Designing a minibinder against a BrnT family toxin

Target, a BrnT family toxin from Cyanophyceae: MERKFILNGITFIWNEEKARQNKIKHKGVTFERAIEAFFDPFLVVVDASRNYEARDAIIAMDKQNYLLFVVHLQQEDDMIRIISARKATRKERNYYEN

Starting binder: MPSEEERGRLRRIQLQIKFFLLFFGPSINPELREEIERVLAEGVEKGDIEEMKERYREVLEKYKEEHPEFVEAFEKLLRRLQ

Co-folded model of the target and the binder:
Amino acid sequence: MERKFILNGITFIWNEEKARQNKIKHKGVTFERAIEAFFDPFLVVVDASRNYEARDAIIAMDKQNYLLFVVHLQQEDDMIRIISARKATRKERNYYEN
Amino acid sequence: MPSEEERGRLRRIQLQIKFFLLFFGPSINPELREEIERVLAEGVEKGDIEEMKERYREVLEKYKEEHPEFVEAFEKLLRRLQ
Repeated sequence: MERKFILNGITFIWNEEKARQNKIKHKGVTFERAIEAFFDPFLVVVDASRNYEARDAIIAMDKQNYLLFVVHLQQEDDMIRIISARKATRKERNYYEN
Repeated sequence: MPSEEERGRLRRIQLQIKFFLLFFGPSINPELREEIERVLAEGVEKGDIEEMKERYREVLEKYKEEHPEFVEAFEKLLRRLQ
């Protein structure tokens, strides 16, 4: 149930069922689009921690210039686990632009 | 010693620069890349974000003519760091 996608020496991994659930919950946003956002040179990293787990998110543009909010975990130096992805809110867009 | 909040900031800055280099790293000379990474490692060790920014400005000035696109983008990144 794990997917791997390797790009420029970085391995992006995710659970297939979570990707399916994410697509339903977040208006069709795919984890493949989330990967694109990691290559936005102007991305912003923000705290996305929950009560039980430290997490980070990026706020960044995909290749179609949609601003995404992507929760992820850094595993090893070259592995990124994608947890969730959605379109950024207005407040998150303001944070990205400022 | 940096607080937990400051350690979180340093980690996010470290990730920010690491991801920035995913985009630009292949296009710049190895010496510049090594300097970027060295300043990051030392800045994280010391926990002094403002000193790290100042050292980056010095590095960018050295490479301004050789890698103008990278320098311009990295300067924007530095301005957005808290």

Every structure and binding outcome here is computed rather than measured.

1. Problem: Binder Arg12 lies against target Val45, Val46 and Asp47, while binder Lys18 grazes target Gln74 and Asp77. What do R12S and K18G do? Solution: Predicted affinity decreases sharply, and the starting binder remains the parent sequence. No reliable complex emerges. Serine probably covers too little of the target strand, and glycine may loosen the binder's first helix.

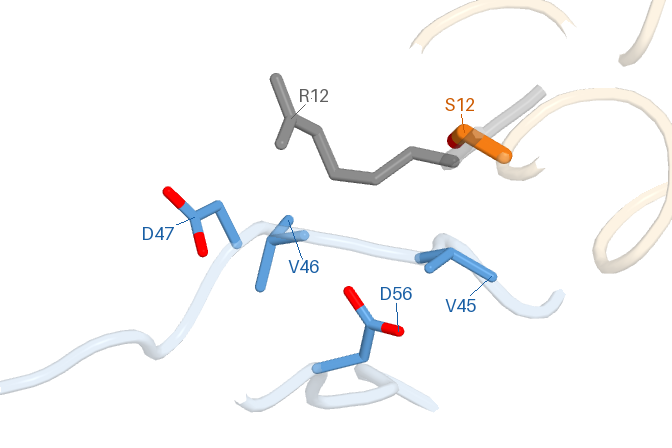
R12S beside target Val45, Val46 and Asp47, with the old side chain gray, the new orange and target residues blue. These views use one predicted model apiece and draw its polar contacts as dashes; some don't hold up in repeat predictions, and the text doesn't count them.

2. Problem: Binder Leu15 touches target Val45, Asp56 and Gln74; binder Gln16 hydrogen-bonds to target Leu43's backbone; binder Leu22 meets target Ile10 and Phe39. How do L15R, Q16R and L22R fare? Solution: They are predicted to be very damaging. The binder's placement becomes uncertain, plausibly because three added charges face a largely nonpolar surface.

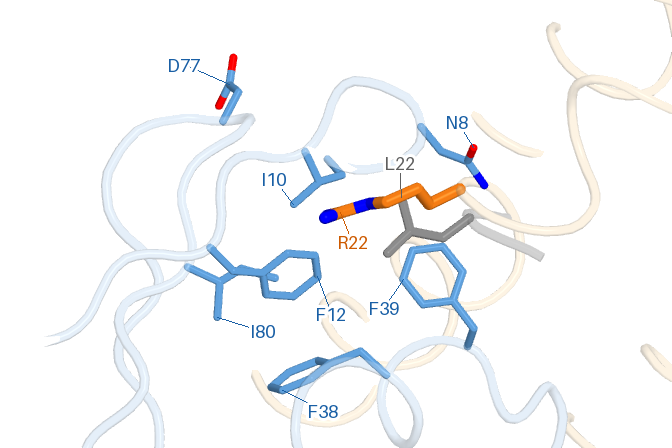
L22R, overlaid on the parent's pose, near target Ile10 and Phe39.

3. Problem: Binder Arg11 forms a salt bridge with target Asp56. What if R11H accompanies L15T and K18R, both near target Gln74? Solution: The modelled interface deteriorates. Histidine offers a hydrogen bond in place of the bridge, threonine reaches only target Val45, and arginine finds no lasting partner. Reduced charge pairing and packing may both matter.

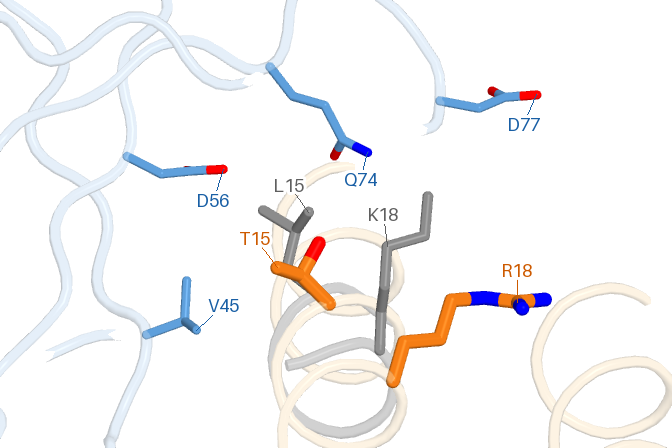
L15T and K18R with target Val45, Asp56, Gln74 and Asp77.

4. Problem: Arg80, on the binder's fourth helix, hydrogen-bonds to the target backbone at Phe42 and Tyr96. What comes of R80S with L22I, beside target Ile10 and Phe39? Solution: The pair is predicted to weaken binding. No dependable pose shows why, though serine's short reach and isoleucine's branching near the backbone are candidates.

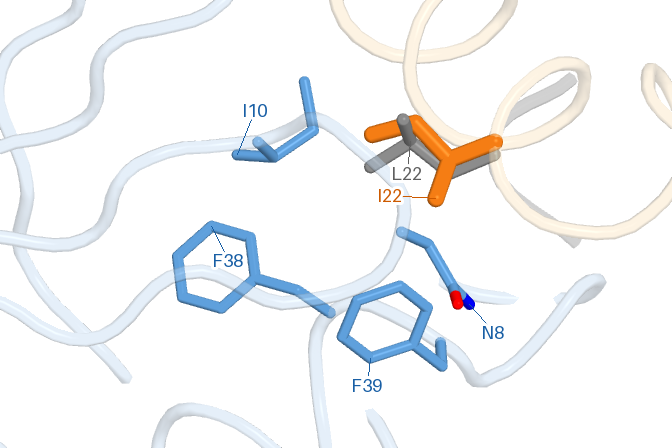
L22I beside target Ile10 and Phe39.

5. Problem: Binder Phe19 nestles among target Phe38, Leu43, Val45, Ile58, His72 and Ile80, and binder Phe23 rests on target Pro41. What follows F19L and F23K? Solution: Predicted affinity holds about level, and the parent stays. Leucine retains target Phe38 and Leu43, and lysine retains Pro41. New contacts from binder Arg11 and Arg12 to target Gln74 and Asp56, respectively, may offset the lost packing.

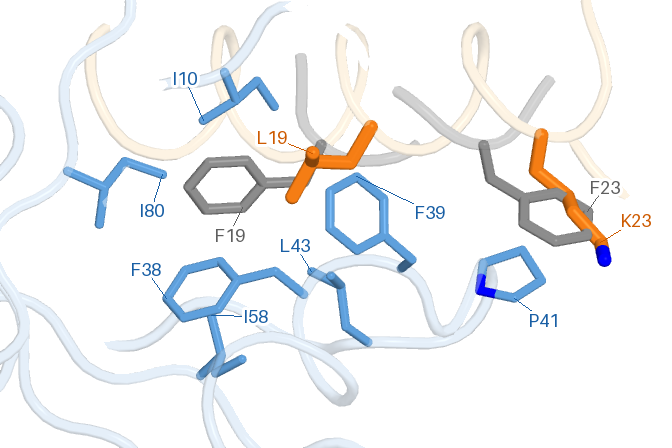
F19L and F23K with target Phe38, Pro41 and Leu43.

6. Problem: Binder Arg12 covers the target strand around Val46, and binder Gln16 bonds to target Leu43's backbone. What about R12H with Q16A? Solution: This variant is less likely to bind, by the model. Histidine keeps the strand contacts and hydrogen-bonds to target Asp56, but alanine merely brushes target Val45. The missing backbone bond is a plausible cost.

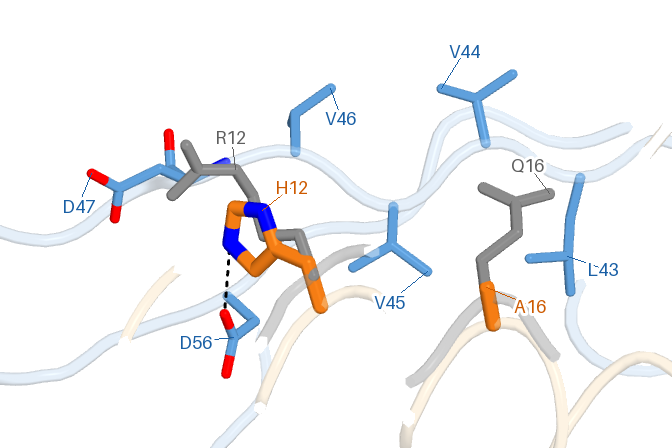
R12H and Q16A along target Leu43 to Asp47, with Asp56.

7. Problem: Binder Phe19 occupies the target pocket around Phe38, and binder Phe23 touches target Pro41. How do F19W and F23L affect binding? Solution: They are predicted to weaken it greatly. The model finds no convincing arrangement; tryptophan may be too bulky for the pocket.

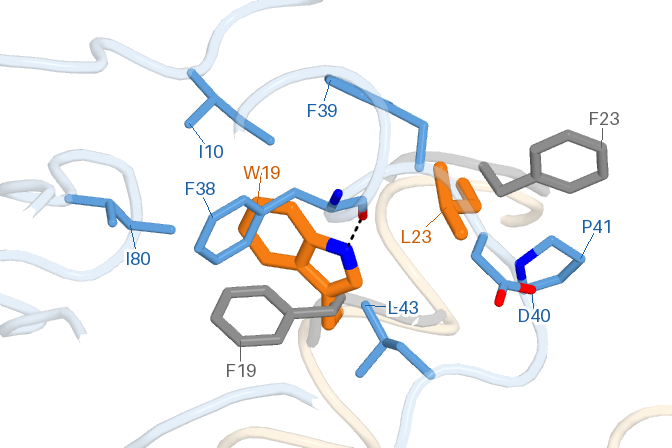
F19W and F23L near target Phe38, Pro41 and Leu43.

8. Problem: Binder Leu15 spans target Val45, Asp56 and Gln74, whereas Lys46, on the binder's second helix, has no stable target contact. What do L15V and K46S bring? Solution: Predicted affinity decreases. The pose is uncertain, so valine's shorter reach is only a possible cause.

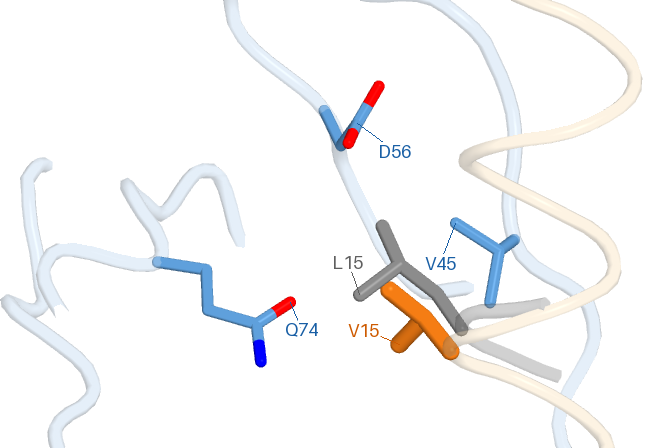
L15V with target Val45, Asp56 and Gln74.

9. Problem: Suppose that leucine grows through L15F, while R80N replaces the arginine bonded to target Phe42 and Tyr96. What then? Solution: The swaps are predicted to be tolerated, without displacing the parent. Phenylalanine adds target Phe38, His72 and Ile80, while asparagine only skims target Asn98. Extra packing may balance the lost hydrogen bonds.

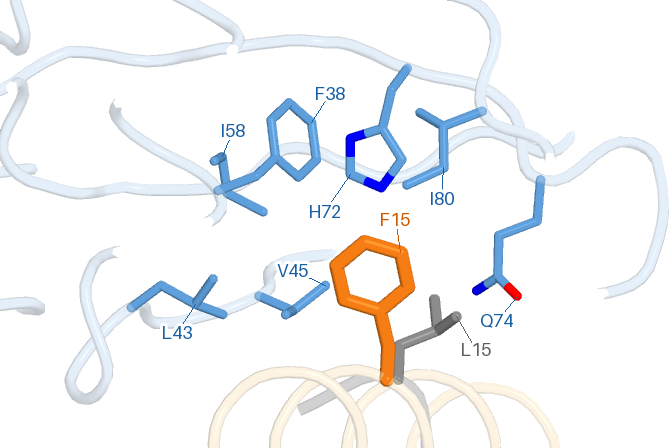
L15F among target Phe38, Val45, His72, Gln74 and Ile80.

10. Problem: Binder Phe23 leans on target Pro41, and binder Ile36, in the second helix, lacks a steady target partner. What follows F23Y and I36V? Solution: The modelled interface improves, and this becomes the parent sequence. Tyrosine touches target Phe39 as well as Pro41, while valine stays unengaged. Wider coverage may explain the gain, though neither swap is tested alone.

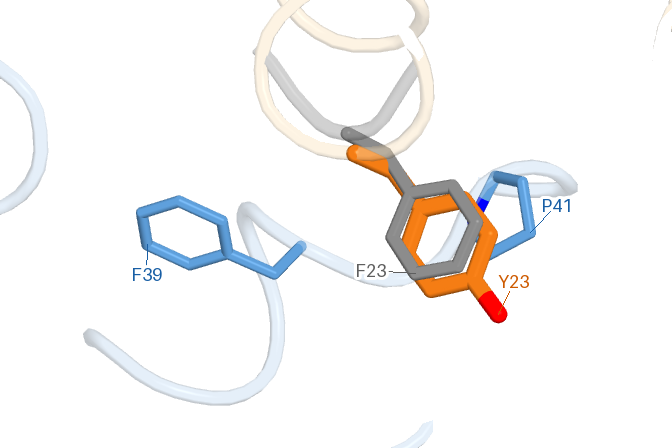
F23Y beside target Phe39 and Pro41.

11. Problem: Binder Leu22 contacts target Ile10 and Phe39, and binder Arg80 bonds to target Phe42 and Tyr96. How do L22A and R80K fare? Solution: Predicted affinity decreases. Alanine gains a backbone hydrogen bond to target Asn8 but loses Ile10, and lysine holds only target Tyr96. Both replacements probably span too little surface.

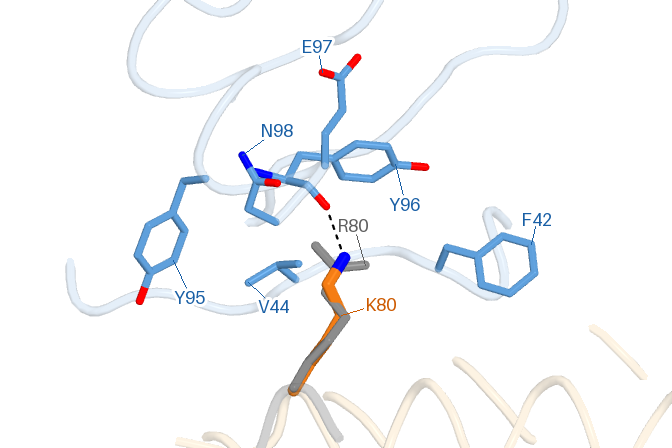
R80K near target Phe42 and Tyr96.

12. Problem: Binder Arg11 pairs with target Asp56, binder Phe24 meets target Pro41, and binder Arg80 grips the target backbone. What do R11K, F24A and R80A do? Solution: By the model, binding becomes far less likely. No trustworthy pose remains, perhaps because anchors on two helices vanish together.

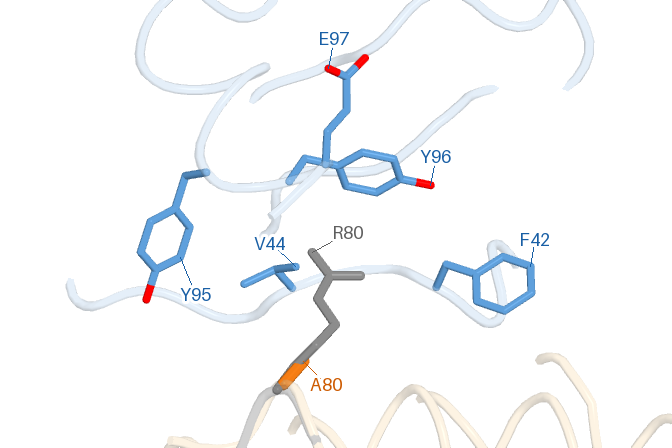
R80A, overlaid on the parent's pose, near target Phe42 and Tyr96.

13. Problem: L15M replaces the leucine touching target Val45, Asp56 and Gln74, and R80M the arginine bonded to target Phe42 and Tyr96. What results? Solution: This step is predicted to be damaging. Binder Met15 keeps only target Val45, and binder Met80 rests on target Phe42 without hydrogen bonds. Hydrophobicity alone seems insufficient.

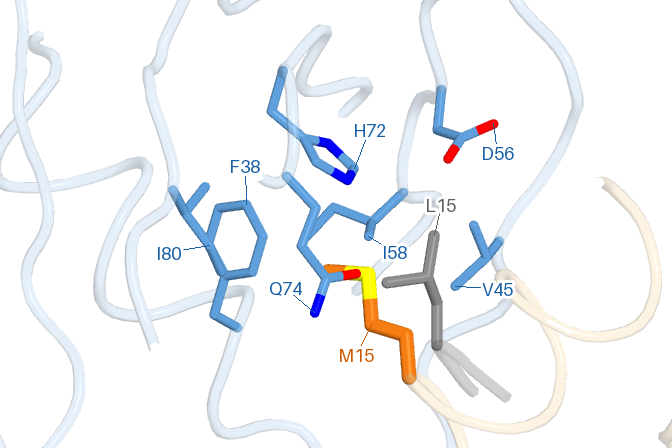
L15M with target Val45, Asp56 and Gln74.

14. Problem: Binder Lys18 now hydrogen-bonds to target Asp77's backbone, and binder Arg80 retains its backbone bonds. What about K18R with R80Y? Solution: The modelled interface deteriorates. The new arginine forms a salt bridge with target Asp77, but tyrosine scarcely reaches target Tyr96 and Asn98. The bridge apparently cannot repay the lost bonds.

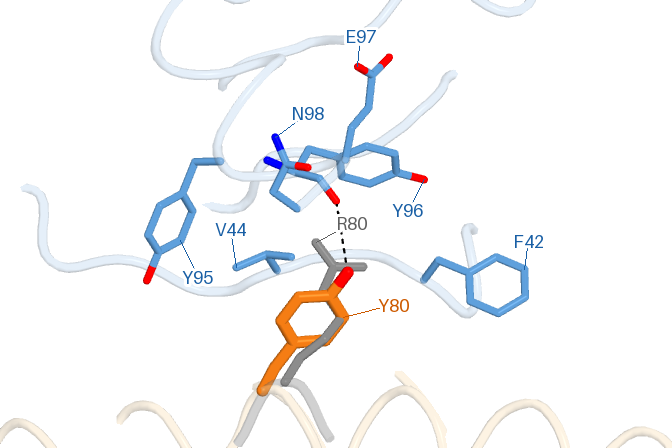
R80Y near target Phe42, Tyr96 and Asn98.

15. Problem: Binder Gln14 has no regular target contact, binder Phe19 fills the pocket around target Phe38, and binder Ala73 touches target Phe42. What do Q14K, F19M and A73K bring? Solution: Predicted affinity increases greatly, and all three enter the parent sequence. Methionine settles against target Ile10, Phe39 and Leu43. Binder Lys73 keeps target Phe42, and binder Lys14 stays free. Binder Arg12 gains a salt bridge to target Asp56, although binder Gln16 and Lys18 each lose a bond to the target backbone. Flexible methionine may let the helix reseat, but the swaps' contributions cannot be separated.

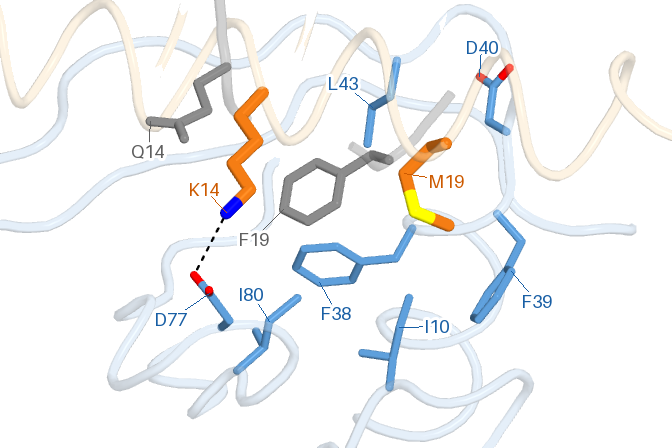
F19M and Q14K with target Ile10, Phe39, Leu43 and Asp77.

16. Problem: Binder Lys14 has no fixed partner, while binder Phe24 covers target Pro41 and Phe42. What follows K14M and F24L? Solution: They are predicted to weaken binding. Neither new residue holds a target contact, suggesting that the aromatic ring's reach to this loop matters.

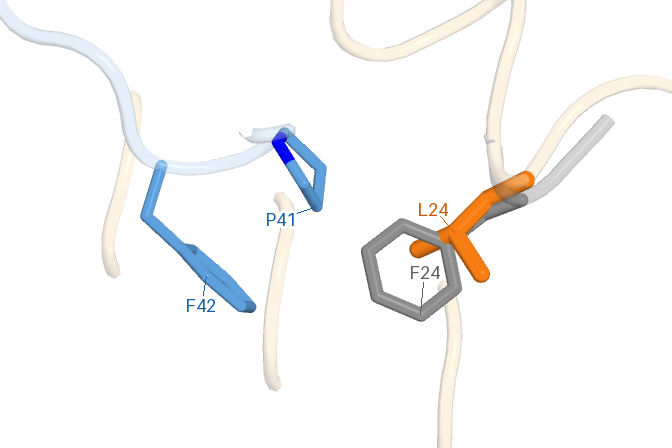
F24L beside target Pro41 and Phe42.

17. Problem: Binder Leu15 now meets target Phe38, Val45 and Gln74; binder Lys76 is unengaged; binder Arg80 bonds to target Tyr96. How do L15V, K76H and R80K fare? Solution: Predicted affinity decreases. Lysine bonds to the target backbone at Tyr95 and Tyr96, histidine stays free, and valine retains only target Val45. Thinner packing may be responsible, along with a lost salt bridge between binder Lys18 and target Asp78.

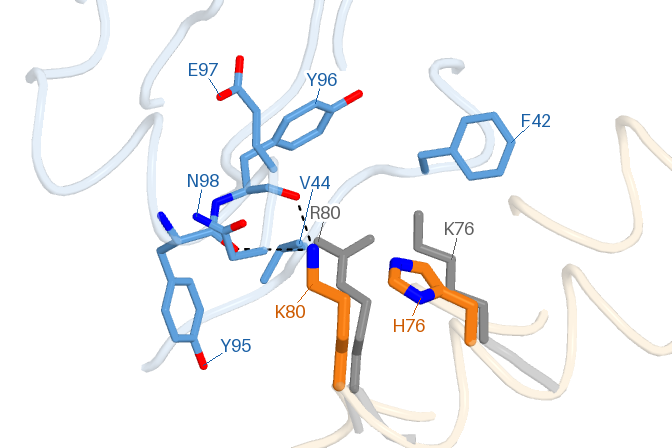
R80K and K76H with target Phe42, Tyr95 and Tyr96.

18. Problem: Binder Arg11 engages target Asp56 and Gln74, binder Gln16 bonds to target Val45's backbone, and binder Tyr23 sits on target Pro41. What do R11I, Q16Y and Y23Q do? Solution: The step is predicted to be severely damaging, leaving no credible pose. Isoleucine cannot form the salt bridge, and the new tyrosine may crowd the target strand.

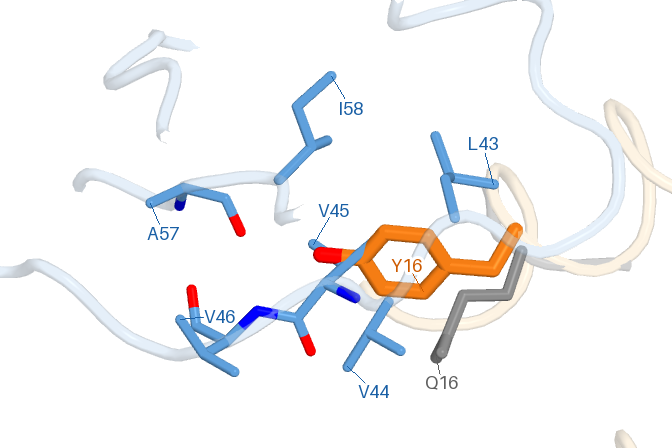
Q16Y, overlaid on the parent's pose, near target Leu43, Val44 and Val45.

The best design carries Q14K, F19M, F23Y, I36V and A73K, and has a confidently modelled interface with far higher predicted affinity than the start: MPSEEERGRLRRIKLQIKMFLLYFGPSINPELREEVERVLAEGVEKGDIEEMKERYREVLEKYKEEHPEFVEKFEKLLRRLQ

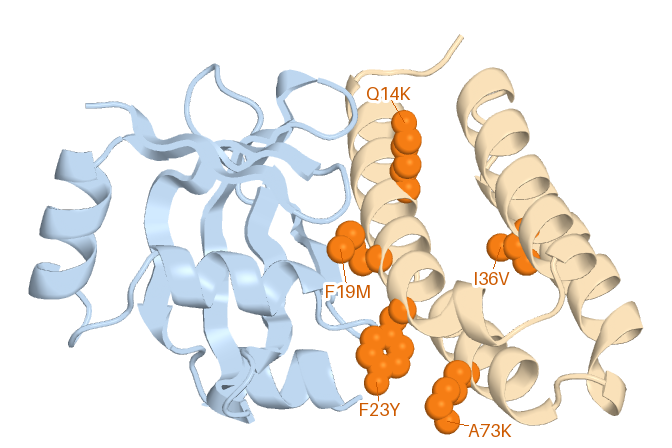
The final complex, with the target pale blue, the binder pale orange and changed side chains as orange spheres.

What does this target want? The predictions favor a first helix with a nonpolar center: binder Leu15, Met19 and Leu22 against target Ile10, Phe38, Phe39, Leu43 and Val45, followed by aromatic binder Tyr23 and Phe24 over the target's Pro41 and Phe42 loop. Phenylalanine also appears acceptable at binder position 15. Polar contacts frame this center: binder Arg11 and Arg12 pair with target Asp56, binder Lys18 with target Asp78, and binder Gln16 with the target strand's backbone. On the fourth helix, binder Lys73 meets target Phe42, and binder Arg80 reaches target Tyr96's backbone.

Because the swaps come in groups, advice on single positions is inference. Still, the predictions argue against valine, threonine or methionine at binder position 15, tryptophan at 19, smaller side chains at 22 or 24, arginines in the nonpolar center, and giving up polar anchors without a compensating contact.